# Nanobody swaps against a Pseudomonas antitoxin

The target is a Pseudomonas protein containing an antitoxin Xre/MbcA/ParS toxin-binding domain. The site is mostly helical and mixes hydrophobic side chains with polar and charged ones. All structures and changes in binding here come from computation, not experiment.

Target sequence: MSTIPADQQANFSDVLEAALSLYNGDVEAARHWMANSVKGLGGKSPVTMLATREETQSVLDYIRRLEHGFGA

Starting nanobody: EVQLQASGGGLVQAGGSLRLSCAASGRTSFIVGMAWFRQAPGKEREFVTAINLFLDTTSYTDSVKGRFTISRDNAKNTVYLEMNSLKPEDTAVYYCATSEIFSDEIDGGLFPYGYWGQGTQVTVSS

Predicted starting complex, target first:
């Protein structure tokens, strides 16, 4: 049985949960956003930014900025 | 938890076609991969095909390449298996399965699928 590194699975799960929150539970919107180029991430797609926690944190921080752009 | 319902099986003549459906319900937000497996009488369950719902990448076992196509309906949490040029050796119960484990390689039998449907019978007569 092939397994992926546990940290990459955690990275994926964290980003998906954040993307679902950003899109108010709209699964297809979240999947589409994660799989496609995002200008605010230098044109990379979120699913390509899961190999390291540093890259993944950049995605999570970006989502946080989108959700809380007025303050916090 | 995810519930899977496979349908569309039946009896068909060799050379014919069938379309199977697998509808997912329940906690579907975290589904990454959906797959079809089959089990013929007296044989082990074997991988047929899978699709990654994020990347839209697909994988097929060699014996069905060019004849079977997996696809999905984004709006309905449903995947389809279009089976063409059916052969008697395709006779089996076809099961759909899902996984929440992310991978850019959906290796059939080695990839862990955690939720399974009850299956639908496909019978191909000669």
């Amino acid at each position: 049985m092939s397994t992926i590194p546990a940290d990459q699975q955690a990275n994926f799960s964290d980003v998906l949960e954040a993307a679902l929150s950003l899109y108010n539970g709209d699964v297809e919107a979240a999947r589409h956003w994660m799989a496609n180029s995002v200008k605010g991430l230098g044109g990379k797609s979120p699913v390509t930014m899961l190999a390291t926690r540093e890259e993944t944190q950049s995605v999570l921080d970006y989502i946080r900025r989108l959700e809380h752009g007025f303050g916090a | 938890e995810v519930q899977l319902q496979a349908s569309g099986g039946g009896l068909v003549q060799a050379g014919g076609s069938l379309r199977l459906s697998c509808a997912a319900s329940g906690r579907t937000s975290f589904i990454v991969g959906m797959a079809w497996f089959r089990q013929a009488p007296g044989k082990e369950r074997e991988f047929v095909t899978a699709i990654n719902l994020f990347l839209d990448t697909t994988s097929y076992t060699d014996s069905v390449k060019g004849r079977f196509t997996i696809s999905r309906d984004n709006a309905k949490n449903t995947v389809y298996l279009e089976m063409n040029s059916l052969k008697p050796e395709d006779t089996a119960v076809y099961y759909c399965a899902t996984s929440e484990i992310f991978s850019d390689e959906i290796d059939g039998g080695l990839f862990p699928y955690g939720y399974w449907g009850q299956g639908t019978q496909v019978t191909v007569s000669s």

Residues are numbered sequentially along each chain, not by an antibody scheme. Every swap is in the nanobody, and each mutant is compared with the baseline, the best design so far.

## The loops around the target's Phe12 and Arg31

What happens when F54D in CDR2 is paired with F102L in CDR3?

Prediction: Binding is greatly reduced. In the baseline, Phe54 rests against the target's Phe12, Leu16, Arg31 and Met34. Phe102 meets the target's Phe12, Val47 and Leu50, and its backbone hydrogen-bonds to Gln9. The mutant has no reliable pose. Removing two rings from a largely hydrophobic patch is probably costly, though their shares cannot be separated.

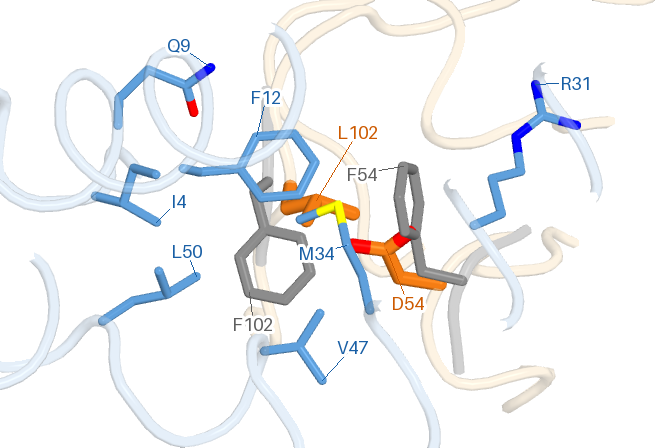
F54D and F102L overlaid on the earlier pose near Phe12, Arg31 and Val47, with old side chains gray, new ones orange and target residues blue. Each close-up shows one of several predicted models, with close polar atoms joined by dashes; the discussion ignores those that don't recur across predictions.

How do F54V and F102Y fare at the same positions?

Prediction: This mutant is predicted to bind far more weakly, again without a dependable pose. Valine is hydrophobic but may be too short to replace Phe54, while tyrosine brings a hydroxyl to nonpolar surroundings. Either could be responsible.

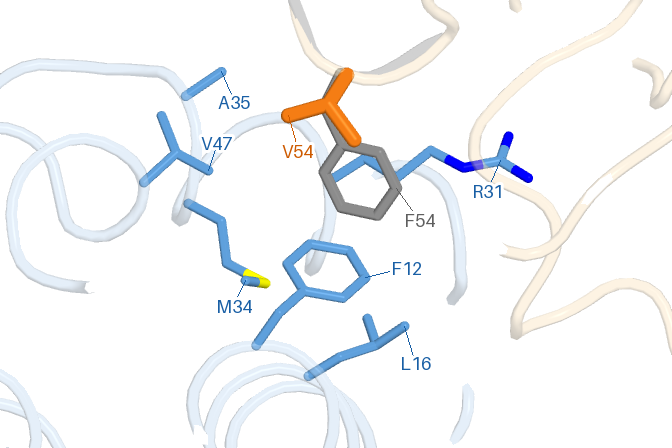
F54V overlaid on the earlier pose near the target's Phe12, Leu16, Arg31 and Met34.

What about I31S in CDR1 with L53F in CDR2?

Prediction: Predicted affinity falls sharply. Both original residues touch the target's Arg31, Ile31 through a backbone hydrogen bond and Leu53 through packing. Serine could keep that bond, so a crowding ring is one suspect, but the pose is too uncertain to tell.

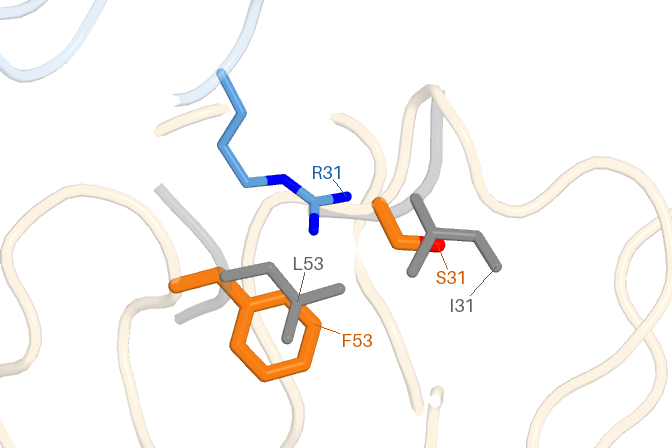
I31S and L53F beside the target's Arg31.

## CDR3 and CDR1

What does L110N do in CDR3?

Prediction: Predicted affinity increases, and L110N is carried forward. Leu110 lies against the target's Met1, whereas Asn110 has no lasting partner. Neighbors engage the target's N-terminus instead: Phe102 meets Ile4, and Ser103 and Glu105 meet Ser2. The framework's Arg72 loses its salt bridge to the target's Glu28. The benefit seems indirect, perhaps from the loop resettling.

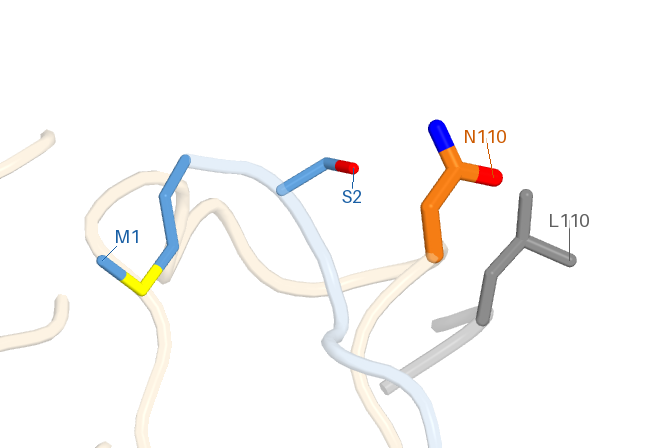
L110N near the target's Met1 and Ser2.

How does the new baseline respond to S29A with D104L?

Prediction: The pair is computed to be favorable, and both swaps stay. Ser29 touches only the target's Leu20, while Ala29 also reaches Val27. Asp104 grazes the target's Met1, while Leu104 settles on Val47. Both put nonpolar groups against nonpolar ones, a plausible reason for the gain. The Ser2 contacts go, the Arg72 salt bridge returns, and Thr28 gains a backbone hydrogen bond to the target's Arg31.

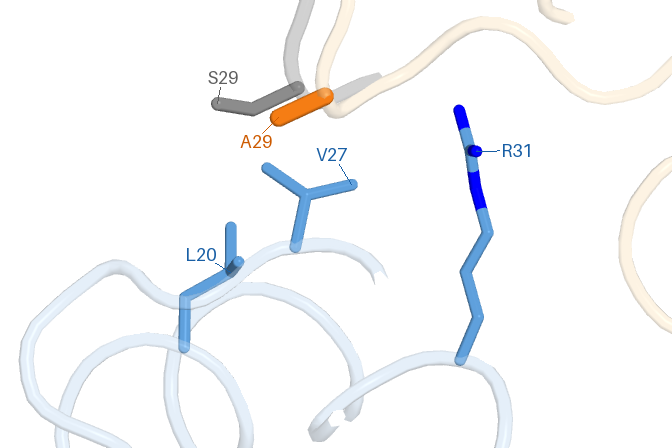
S29A with the target's Leu20, Val27 and Arg31.

What follows from I31T with E105D?

Prediction: Binding is essentially unchanged, so the baseline stands. Thr31 keeps the bond to the target's Arg31, which needs only the backbone. Neither acid at position 105 holds a target contact.

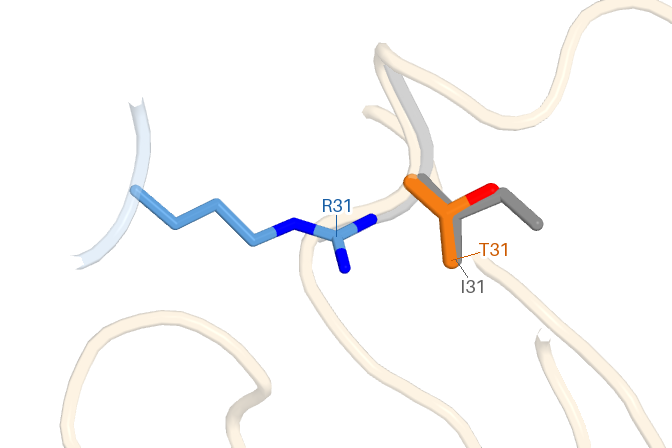
I31T beside the target's Arg31.

## CDR1 and CDR2 along the helices

What is the effect of V32Y in CDR1?

Prediction: The swap is computed to be strongly unfavorable. Tyr32 touches the target's Phe12, as Val32 does, but its neighbors shift: Leu53 leaves the target's Arg31, and Phe54 trades Leu16 for Val47. The space may suit only a compact side chain, though the contacts alone do not establish that.

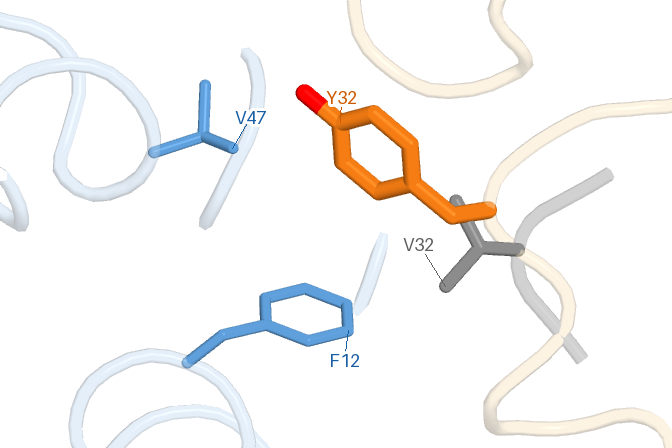
V32Y with the target's Phe12 and Val47.

And F30Y, in the same loop?

Prediction: Predicted affinity stays about level, and the swap is not kept. Phe30 lies across the target's Ser13, Leu16 and Glu17. Tyr30 retains Leu16 and hydrogen-bonds to Glu17, while Ala29 loses the target's Leu20. The new bond may simply offset lost packing.

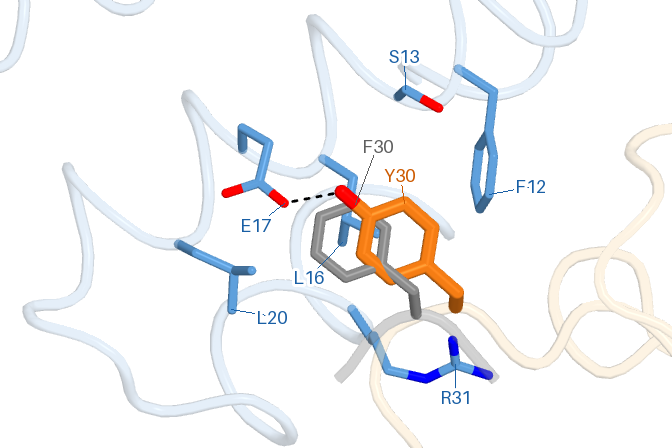
F30Y near the target's Ser13, Leu16 and Glu17.

What if F30Y comes with L53W?

Prediction: Binding is much reduced. Tyr30 still bonds to the target's Glu17 and here touches Phe12, Ser13 and Leu16. Trp53 takes over leucine's contact with the target's Arg31. Since F30Y alone is neutral, suspicion falls on the bulky tryptophan.

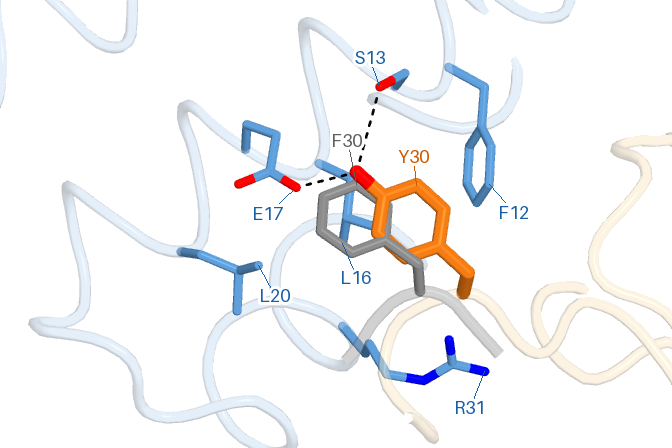
F30Y near the target's Phe12, Ser13, Leu16 and Glu17.

How does I31W combine with F54E?

Prediction: Predicted affinity is far lower, and no trustworthy pose emerges. Glutamate might in principle pair with the target's Arg31, but it cannot supply Phe54's packing against Phe12, Leu16 and Met34. The tryptophan's extra bulk may also contribute.

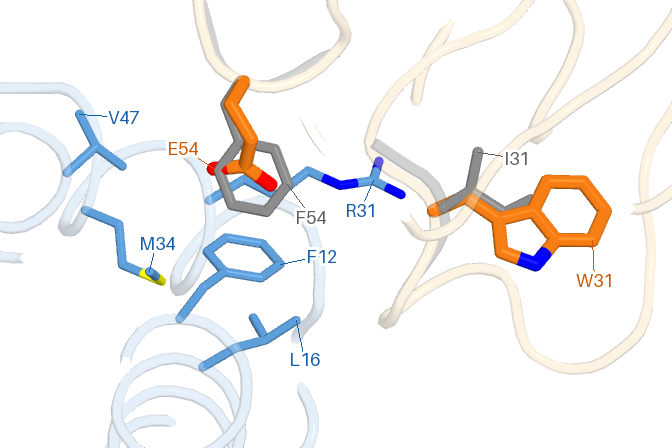
I31W and F54E overlaid on the earlier pose near the target's Phe12, Arg31 and Met34.

What does F30L do?

Prediction: The mutant is predicted to bind much more weakly. Leu30 keeps none of the ring's contacts with the target's Ser13, Leu16 and Glu17. The Arg72 salt bridge also breaks, although the framework's Asn77 gains a hydrogen bond to the target's Arg31. Hydrophobicity alone seems insufficient here, and reach or shape probably matters.

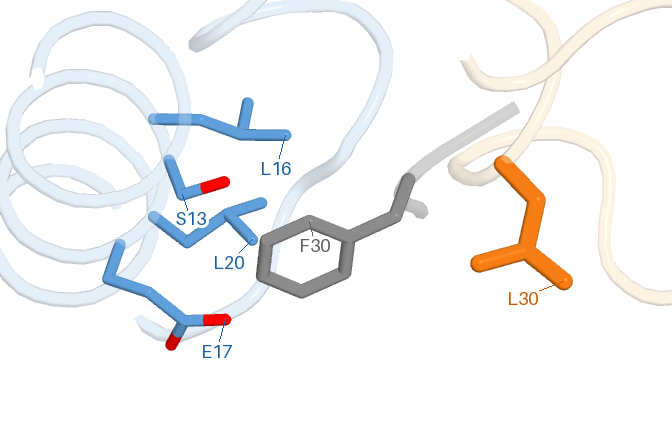
F30L near the target's Ser13, Leu16, Glu17 and Leu20.

How does L53W behave alone?

Prediction: Predicted affinity decreases steeply, so this swap suffices for a loss like that seen when it accompanies F30Y. Trp53 still touches the target's Arg31, but Ala29 leaves Leu20 and Phe54 moves from Leu16 to Val47. A large ring may wedge the loops out of place.

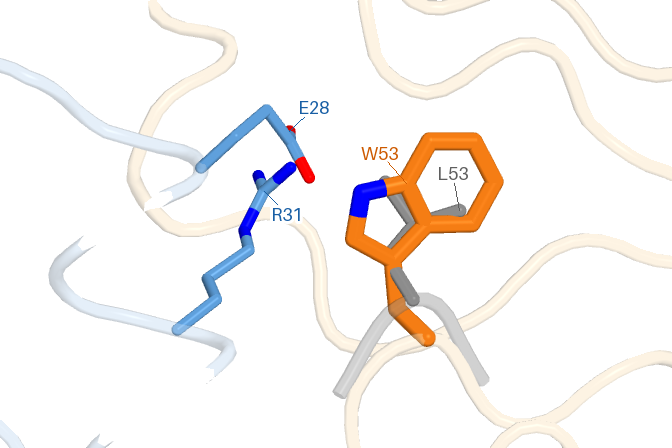
L53W beside the target's Glu28 and Arg31.

## The edges of CDR2 and CDR3

What comes of T57S with D107L?

Prediction: Binding is improved, and this mutant becomes the baseline. Neither position holds a target contact before or after. Ala29 replaces Thr28 in bonding to the target's Arg31, Leu53 loosens from that residue, and Phe54 trades Leu16 for Val47. Similar shifts occur with V32Y, so the contacts do not explain the gain.

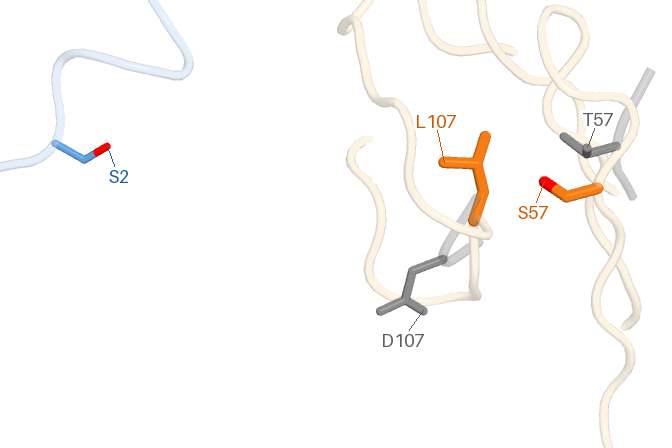
T57S and D107L, with the target's Ser2.

## CDR1 and its neighbors

What happens with F30M and L53Y?

Prediction: The combination is computed to be highly unfavorable. Met30 touches the target's Phe12, Ser13 and Leu16 but gives up Glu17. Tyr53 presses on the target's Arg31, which Leu53 now only brushes, and Val32 loses Phe12. This fits the pattern for rings at position 53, though methionine may share the cost.

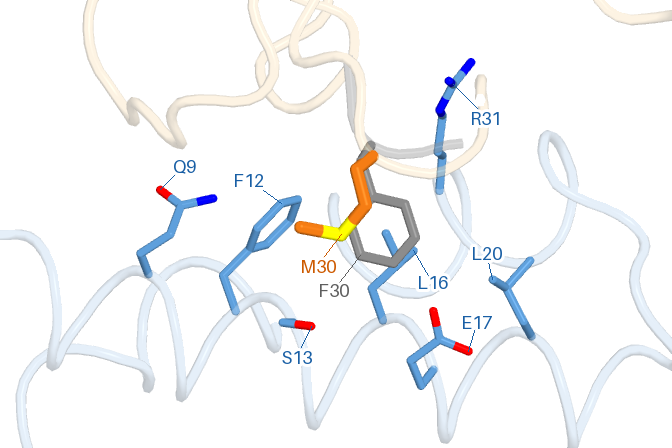
F30M near the target's Phe12, Ser13, Leu16 and Glu17.

How do A29K and I31L fare?

Prediction: Predicted affinity is lower. Lys29 forms a salt bridge with the target's Glu17 and keeps Leu20, but loses alanine's contact with Val27 and its backbone bond to Arg31. Leu31 retains its own bond to that arginine. An exposed salt bridge may be a poor trade for a close fit, although neither swap is isolated.

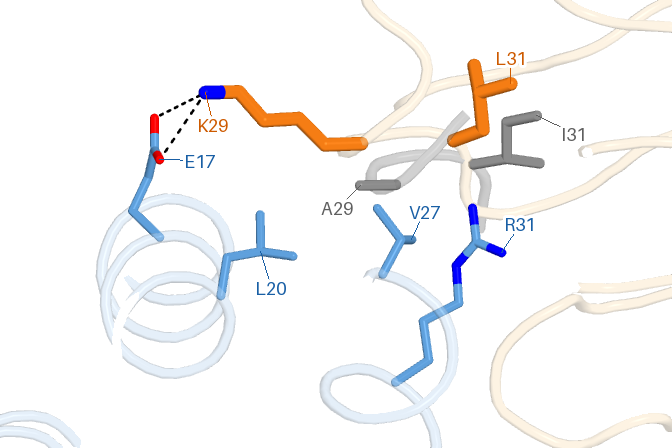
A29K and I31L with the target's Glu17, Leu20, Val27 and Arg31.

What about F30R with I101T in CDR3?

Prediction: Binding is about the same, and the baseline stands. Arg30 lies along the target's Ser13 and Leu16 and hydrogen-bonds to Ser13. Its long chain and flat tip may stand in for the ring. Thr101, like Ile101, only skims the target's Gln9.

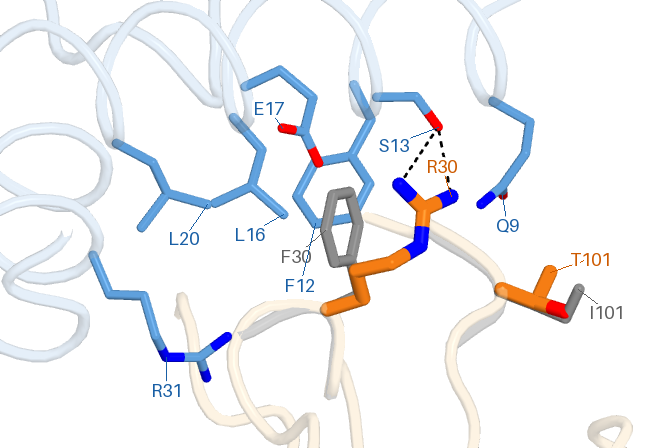
F30R and I101T near the target's Gln9, Ser13 and Leu16.

## The whole interface

The best design carries S29A, T57S, D104L, D107L and L110N. It has a confidently modelled interface and is predicted to bind far more tightly than the starting nanobody.

Final sequence: EVQLQASGGGLVQAGGSLRLSCAASGRTAFIVGMAWFRQAPGKEREFVTAINLFLDSTSYTDSVKGRFTISRDNAKNTVYLEMNSLKPEDTAVYYCATSEIFSLEILGGNFPYGYWGQGTQVTVSS

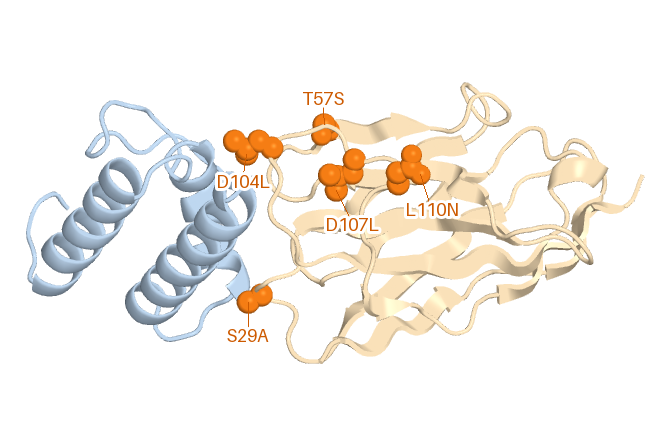
The final complex, with the target pale blue, the nanobody pale orange and changed side chains as orange spheres.

The predictions favor hydrophobic cover around the target's Phe12, Met34, Val47 and Leu50, supplied by the nanobody's Phe54 and Phe102, a compact Val32 and Leu104. They also favor a small Ala29 against the target's Leu20 and Val27. Position 30 seems to need a long side chain with a flat group over the target's Ser13 and Leu16: phenylalanine, tyrosine or, in one paired mutant, arginine.

Backbone hydrogen bonds complete the interface, from nanobody positions 29 and 31 to the target's Arg31 and from 100 and 102 to Gln9. Away from direct contact, the predictions favor Asn110 and the Ser57 and Leu107 pair.

They argue against leucine at 30, tyrosine at 32, and tryptophan, and probably other rings, at 53. Lysine at 29 and replacements for Phe54 or Phe102 also look risky, though these appear only alongside other swaps.